The target was a polymerase nucleotidyl transferase domain-containing protein from the Patescibacteria group, possibly just one domain of it.

Target sequence: MTKGQINEQMNYWKISGERNWKATERVPKKIEKKITDYIRILRADKLPIREVILFGSYAKGKQREYSDIDLCVISPKFKDPFDAMQYLWVKRADDNTPTIEPVGFSLKDFKEGSALIKEIKRTGVRIM

Starting antibody Fv: VH: QVQLVQSGAEVKKPGASVKVSCKGSGYTFTDYYYHWVRQAPGQRLEWIGEIDAEDGSTRYNQKFKGRVTLTVDISASTAYMELSSLRSEDTAVYYCARKYYVRFYFEIWGQGTLVTVSS VL: DVVMTQSPLSLPVTPGEPASISCRSSQSLQYGKGLILLNWYLQKPGQSPQLLIYGLSNRASGVPDRFSGSGSGTDFTLKISRVEAEDVGVYYCMQSRQYPRTFGQGTKVEIK

The predicted pose of the binder on its target:
Amino acid sequence: MTKGQINEQMNYWKISGERNWKATERVPKKIEKKITDYIRILRADKLPIREVILFGSYAKGKQREYSDIDLCVISPKFKDPFDAMQYLWVKRADDNTPTIEPVGFSLKDFKEGSALIKEIKRTGVRIM
Amino acid sequence: QVQLVQSGAEVKKPGASVKVSCKGSGYTFTDYYYHWVRQAPGQRLEWIGEIDAEDGSTRYNQKFKGRVTLTVDISASTAYMELSSLRSEDTAVYYCARKYYVRFYFEIWGQGTLVTVSS
Amino acid sequence: DVVMTQSPLSLPVTPGEPASISCRSSQSLQYGKGLILLNWYLQKPGQSPQLLIYGLSNRASGVPDRFSGSGSGTDFTLKISRVEAEDVGVYYCMQSRQYPRTFGQGTKVEIK
Repeated sequence: MTKGQINEQMNYWKISGERNWKATERVPKKIEKKITDYIRILRADKLPIREVILFGSYAKGKQREYSDIDLCVISPKFKDPFDAMQYLWVKRADDNTPTIEPVGFSLKDFKEGSALIKEIKRTGVRIM
Repeated sequence: QVQLVQSGAEVKKPGASVKVSCKGSGYTFTDYYYHWVRQAPGQRLEWIGEIDAEDGSTRYNQKFKGRVTLTVDISASTAYMELSSLRSEDTAVYYCARKYYVRFYFEIWGQGTLVTVSS
Repeated sequence: DVVMTQSPLSLPVTPGEPASISCRSSQSLQYGKGLILLNWYLQKPGQSPQLLIYGLSNRASGVPDRFSGSGSGTDFTLKISRVEAEDVGVYYCMQSRQYPRTFGQGTKVEIK
């Protein structure tokens, strides 16, 4: 990793503030609403949410018609990714395409990283 | 030591009520749902309901038609199940079990409480 | 309600041999692409139920690897690759897909 690549990653973490949902201008309004409604459901179920990150094709603006919505949810209530994924899947409002494909991590696991987490940090757009 | 300890066996007459306690220890009580499950002799396990220890919200199996009330006492780290208008078919072992907030399985069960309803 | 049906209801076994327990649901327990909300519990003689398998195939902490769960849709199997004397008891499947939560009838495993 070059010095520039290291600094770019550090700057992302230090100066990457909360992004306004509208900062993801390539996301159709229907998709934006679906994500917002999903977050509302999670909050109504009293899940403490630290971050929500859109990643994958929608975050890159490379989505196809009916591409799944890849969403990462970070919560101190998540202890392991399997339980987190099950919880997040069950809380989806409907099965209508495109579906939300959620993953969940604790703050600790997200900080420690994995191949998926590195990809999320590299390509993702913070929703909240 | 993480455990759930239930109150002792009860003998009741038809029409009475019973209140079974379930005391949790060794963990943060309010992180969990407390589920109640019973087993009558020769019958399968039957889910009664659940309560969220954080805010007291409940969900009940409709089979019990409002005869069951679940409560918690956070300061005592104790969940309660009260079943009213007892019938002989309510004779069963009653279990409490805890479920972590974001999970879909019962992690730890209490030892069970035999409730006998006889005339 | 989702009806859970186990077979066999009684399973005499010889220690060291494999055992297999079937569980069927009246409705699919699948969520999305592979999340299956089916759990297995064991109630040993004189004890309360204990978690064996959650989410179809995940062993609970401390459960030996001779226990495995599998299945899809509405048909599920718990396998014990080599039965040991401490494996006797009643095995229950439970679905967590819908309320009310429902259990199978139980399968009593005992030594011949």

The site combined a helical stretch (Phe82, Asp83, Met85, Gln86, Tyr87, Trp89, Val90) with loops rich in charged residues, including Lys46, Lys77, Lys79 and Asp80. Target residues carry no prefix, while H: and L: mark the binder's heavy and light chains. Numbering is sequential along each chain and follows no antibody scheme. Every structure, and every gain, loss or neutral result, was computed rather than measured.

## Mutant 1: H:Val102Leu and H:Tyr105Phe

The starting design, the first running best, had no reliable pose on the target, so its contacts were unknown. In CDR-H3, H:Val102Leu lengthened a hydrophobic side chain and H:Tyr105Phe removed a hydroxyl. The pair ranked worse. The pose stayed uncertain, and neither substitution could be blamed alone.

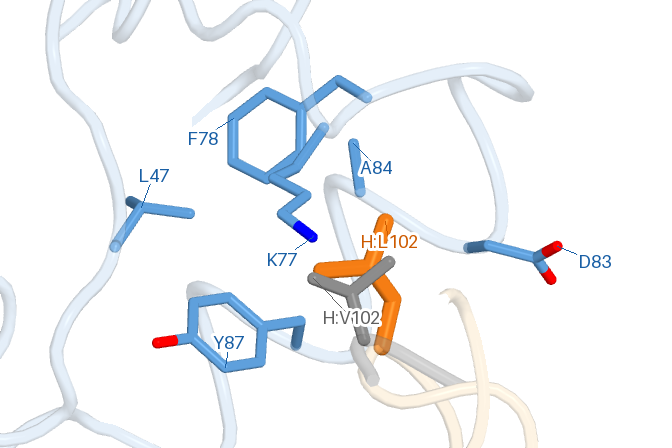
H:Val102Leu, with the old side chain gray, the new one orange, and target residues including Phe78 and Tyr87 blue. Here and below, any dashes link polar atoms that lie close in one sampled model; the text counts only contacts that most of the models share.

## Mutant 2: H:Tyr100Arg

H:Tyr100Arg exchanged an aromatic ring in CDR-H3 for a flexible, positively charged side chain. Predicted affinity was lower, with no trustworthy pose to explain why.

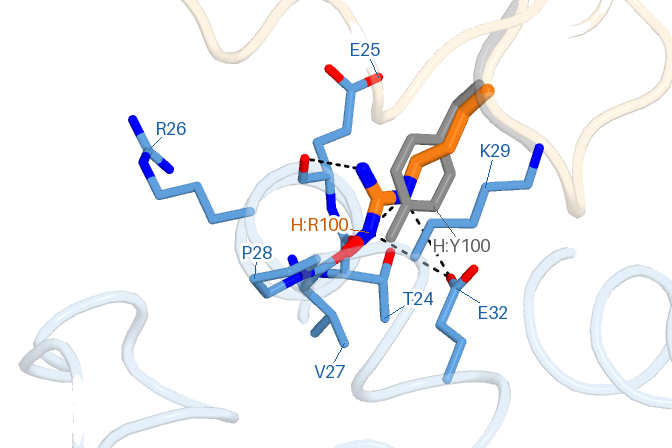
H:Tyr100Arg near target Glu25, Arg26 and Lys29, with the old binder laid onto the new pose.

## Mutant 3: H:Tyr100Ala

H:Tyr100Ala cut the same side chain back to a methyl group. This was predicted to impair binding. Contacts remained unresolved, but the result hinted that the tyrosine was useful.

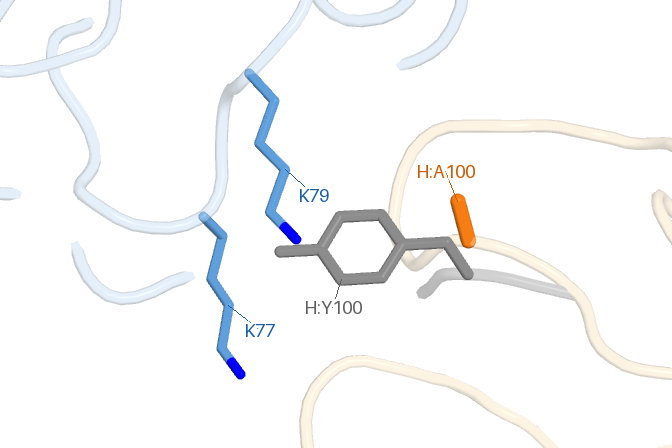
H:Tyr100Ala with target Lys77 and Lys79.

## Mutant 4: L:Gly32Phe

In CDR-L1, L:Gly32Phe added a ring where there had been no side chain. The ranking hardly moved and no dependable pose emerged, so the start was kept.

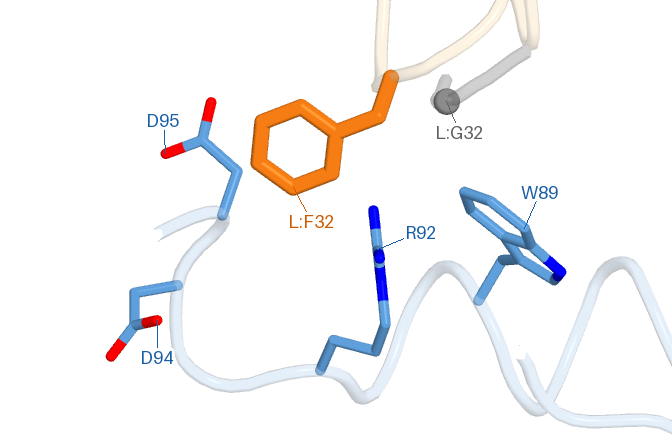
L:Gly32Phe with target Trp89, Arg92 and Asp95.

## Mutant 5: H:Tyr100Gln and L:Gly55Asn

H:Tyr100Gln and L:Gly55Asn put amides into CDR-H3 and CDR-L2, respectively. The mutant ranked worse than the start. It could not be placed reliably, leaving the cause open.

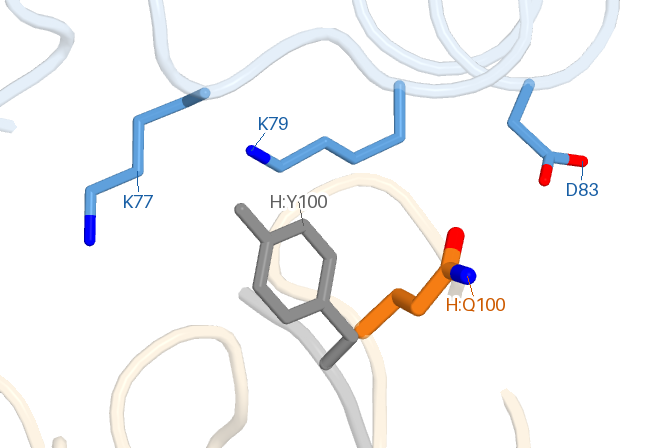
H:Tyr100Gln with target Lys77, Lys79 and Asp83.

## Mutant 6: L:Leu35Val

L:Leu35Val shortened a hydrophobic CDR-L1 residue whose contacts were unknown. Predicted affinity was far higher, and this became the running best. The binder now had a defined pose, with L:Val35 resting against Gln86 and Trp89. The compact valine may have fitted against the helix where leucine was too long.

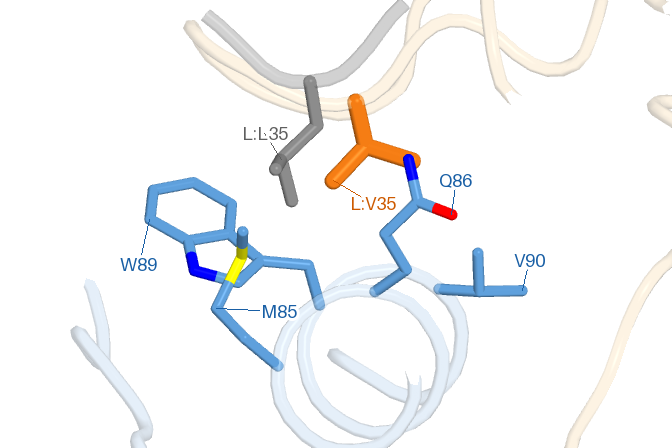
L:Leu35Val with target Met85, Gln86, Trp89 and Val90.

## Mutant 7: H:Asp52Phe and L:Gly32Ala

H:Asp52Phe replaced a CDR-H2 residue salt-bridged to Lys46, and L:Gly32Ala a glycine that grazed Trp89, Arg92 and Asp95. The modelled interface deteriorated relative to mutant 6. Alanine packed against Trp89, but phenylalanine found no stable partner. Losing the charge pair probably outweighed the added packing.

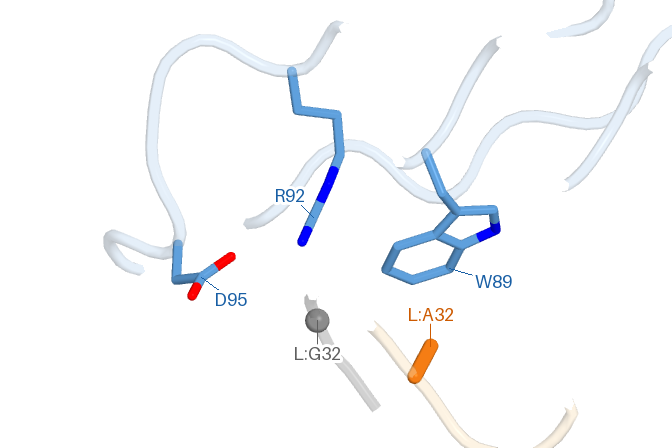
L:Gly32Ala with target Trp89, Arg92 and Asp95.

## Mutant 8: H:Asp52Leu and L:Gly32Asn

H:Asp52Leu and L:Gly32Asn altered the same Lys46 partner and the same glycine. This mutant also ranked worse. Asparagine lay against Trp89, while leucine made no lasting contact. The missing salt bridge was again the likely cost, though H:Asp52 was never changed alone.

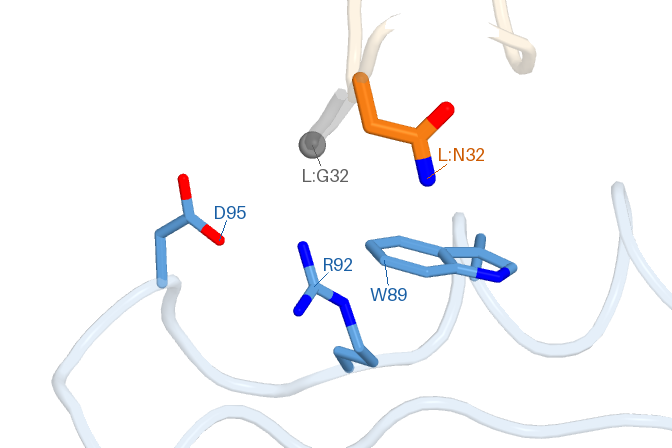
L:Gly32Asn with target Trp89, Arg92 and Asp95.

## Mutant 9: L:Asn58Arg

L:Asn58Arg changed a CDR-L2 residue that leaned on Phe82. It was predicted to improve binding and joined L:Leu35Val in the running best. Arginine kept the Phe82 contact and formed a salt bridge with Asp80. Its long stem and charged tip apparently suited a spot where a ring lay beside an acid.

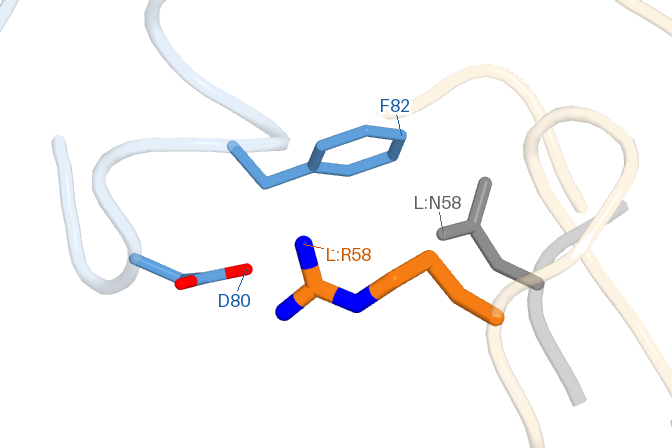
L:Asn58Arg with target Asp80 and Phe82.

## Mutant 10: H:Tyr100Asn

H:Tyr100Asn replaced a tyrosine now seen to hydrogen-bond to the Lys77 backbone and lie against Lys77 and Lys79. Predicted affinity fell steeply, and the pose became uncertain again. Asparagine was probably too small to cover the lysines' hydrocarbon stems and reach the backbone. The earlier replacements likewise lacked tyrosine's combination of ring and hydroxyl.

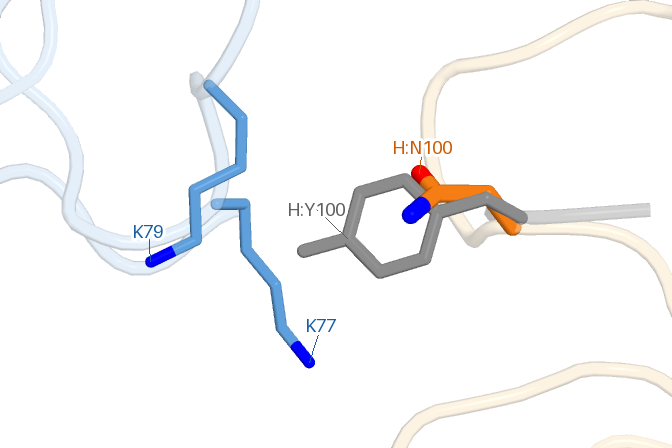
H:Tyr100Asn with target Lys77 and Lys79.

## Mutant 11: L:Lys33Arg

L:Lys33Arg preserved the charge of a CDR-L1 lysine that formed salt bridges with Asp68 and Glu101 and packed against Trp89 and Glu101. The mutant ranked about level with the running best and was not kept. Arginine retained only the Glu101 bridge, suggesting that the other contacts contributed little.

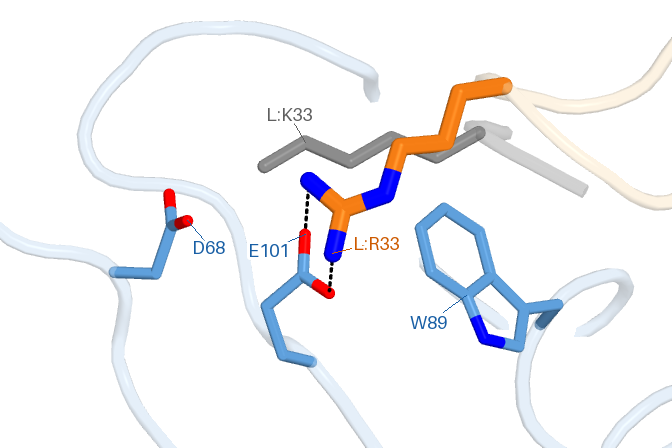
L:Lys33Arg with target Asp68, Trp89 and Glu101.

## Mutant 12: L:Lys33Ile

L:Lys33Ile put a branched hydrocarbon in place of that salt-bridging lysine. Predicted affinity was essentially unchanged, and lysine stayed. Isoleucine had no persistent target contact. The lysine's bridges may have been worth little because exposed charges interact nearly as well with water.

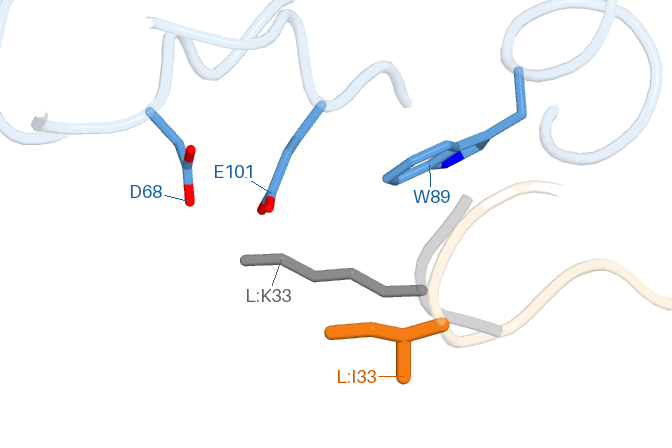
L:Lys33Ile with target Asp68, Trp89 and Glu101.

## Mutant 13: H:Arg103Thr and L:Arg58Tyr

H:Arg103Thr replaced a CDR-H3 arginine packed against and salt-bridged to Asp83, while L:Arg58Tyr replaced the partner of Asp80 and Phe82. Together they were predicted to impair binding. Threonine still touched Asp83 and tyrosine Phe82, but the bridges were gone. Elsewhere, L:Leu37 met Val90, H:Phe104 left Gln86, and L:Lys33 lost its bridges. Reduced charge pairing was a plausible cause, though the substitutions' shares could not be separated.

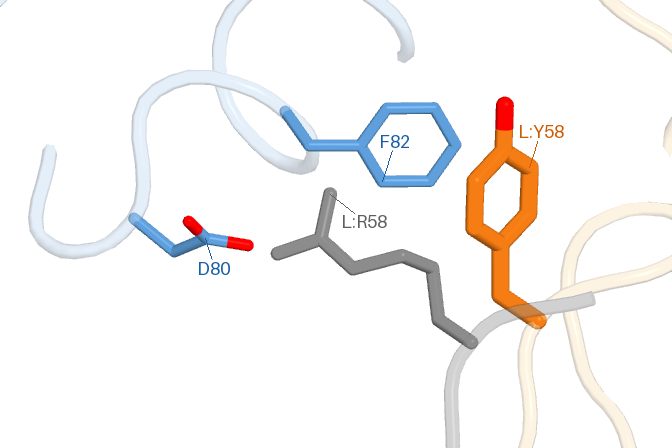
L:Arg58Tyr with target Asp80 and Phe82.

## Mutant 14: L:Gly55Asp

L:Gly55Asp added an acid where glycine had only brushed Phe82 and Gln86. The modelled interface deteriorated sharply. Aspartate hydrogen-bonded to Gln86 but sat close to the similarly charged Asp83. Although H:Ser57 gained a hydrogen bond to Lys46, the L:Arg58 bridge to Asp80 disappeared, as did packing of H:Tyr105 against Asp83 and L:Tyr54 against Phe82. Repulsion, perhaps with crowding, probably unsettled this region.

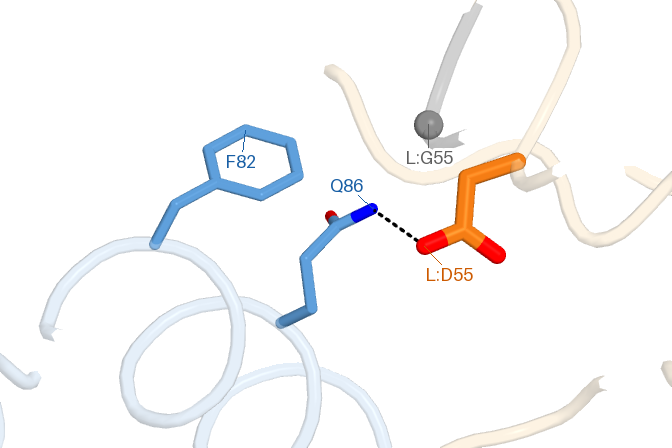
L:Gly55Asp with target Phe82 and Gln86.

## Mutant 15: H:Tyr101Pro and H:Arg103Asn

In CDR-H3, H:Tyr101Pro replaced a ring resting on Lys77, and H:Arg103Asn the arginine paired with Asp83. The mutant ranked better than mutant 9, and both substitutions entered the running best.

Proline only skimmed Lys77, and asparagine packed against Asp83 without a salt bridge. Lys77 switched its bridge from H:Asp31 to H:Glu54, H:Ser57 hydrogen-bonded to Lys46, and L:Leu37 met Val90. Packing of H:Phe104 against Gln86 and H:Tyr105 against Asp83 was lost. Proline may have stiffened the loop and reseated the binder, but neither substitution was tested alone.

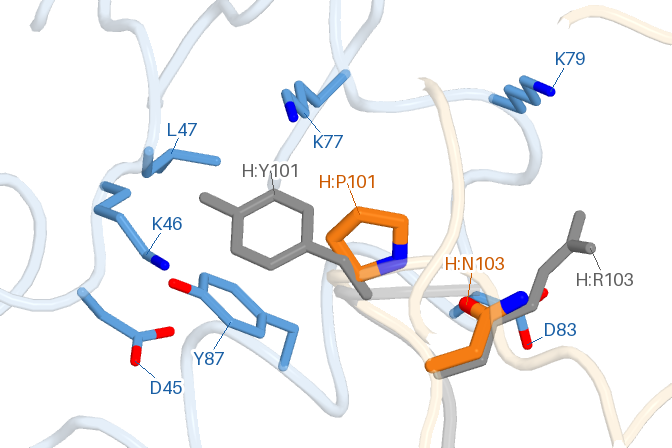
H:Tyr101Pro and H:Arg103Asn with target residues including Lys46, Lys77, Asp83 and Tyr87.

## Mutant 16: H:Tyr33Asp

In CDR-H1, H:Tyr33Asp put an acid where tyrosine had lightly touched Lys46. Predicted binding was much the same, so the running best stood. Aspartate made no consistent contact, suggesting that merely placing an acid near a lysine was not enough.

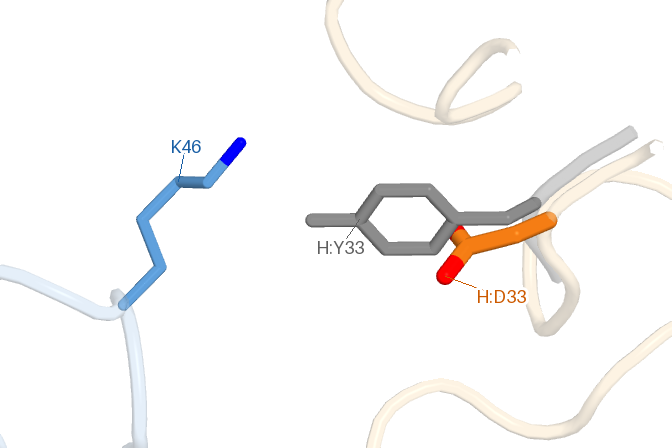
H:Tyr33Asp with target Lys46.

## Mutant 17: H:Glu54Asp and L:Arg58Tyr

H:Glu54Asp shortened the CDR-H2 acid paired with Lys77, and L:Arg58Tyr replaced the arginine engaging Asp80 and Phe82. The combination ranked far worse. Aspartate, presumably too short, lost hold of the target, and tyrosine kept only the Phe82 contact. Losing salt bridges on both chains probably explained the size of the drop.

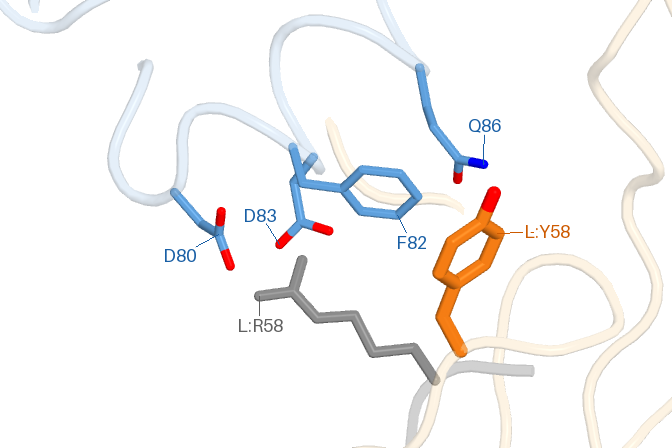
L:Arg58Tyr with target Asp80, Phe82, Asp83 and Gln86.

## The overall best

Mutant 15 was the overall best, carrying L:Leu35Val, L:Asn58Arg, H:Tyr101Pro and H:Arg103Asn. It ranked far better than the start, and its interface was predicted with confidence.

Final sequence: VH: QVQLVQSGAEVKKPGASVKVSCKGSGYTFTDYYYHWVRQAPGQRLEWIGEIDAEDGSTRYNQKFKGRVTLTVDISASTAYMELSSLRSEDTAVYYCARKYPVNFYFEIWGQGTLVTVSS VL: DVVMTQSPLSLPVTPGEPASISCRSSQSLQYGKGVILLNWYLQKPGQSPQLLIYGLSRRASGVPDRFSGSGSGTDFTLKISRVEAEDVGVYYCMQSRQYPRTFGQGTKVEIK

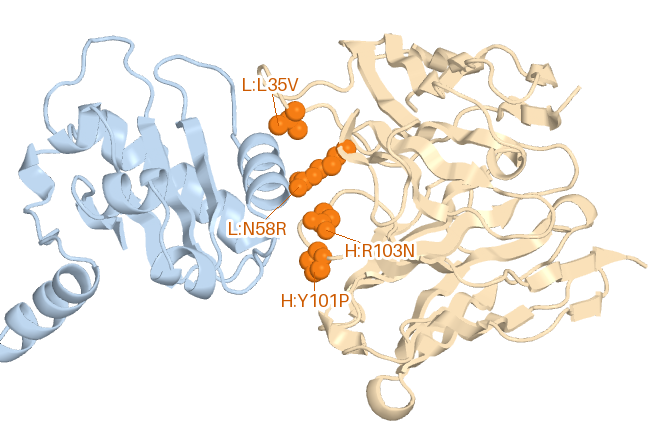
The final complex, with the target pale blue, the binder pale orange, and side chains that differ from the start as orange spheres.

## What this target wants from a binder

Along the helical stretch, the predictions favored hydrophobic packing, notably a compact L:Val35 against Gln86 and Trp89. Around it, L:Tyr31 and L:Leu37 met Val90, H:Phe104 covered Tyr87 and Val90, and H:Val102 touched Phe78 and Tyr87. Neutral polar partners sufficed for Asp83: H:Tyr105 supplied a hydrogen bond, and H:Asn103, favored together with H:Pro101, supplied packing.

At the loops, the predictions favored the ring and hydroxyl of H:Tyr100 at Lys77 and Lys79, plus complementary charges with enough reach. H:Asp52 and H:Asp55 paired with Lys46, helped by H:Ser57, while H:Glu54 paired with Lys77 and L:Arg58 with Asp80. Changes at L:Lys33 and H:Tyr33 mattered little.

The predictions argued against leucine in place of L:Val35, replacing H:Tyr100, or putting an acid at L:Gly55 near Asp83. On the evidence of paired substitutions, they also disfavored giving up the salt bridges to Lys46, Lys77 and Asp80.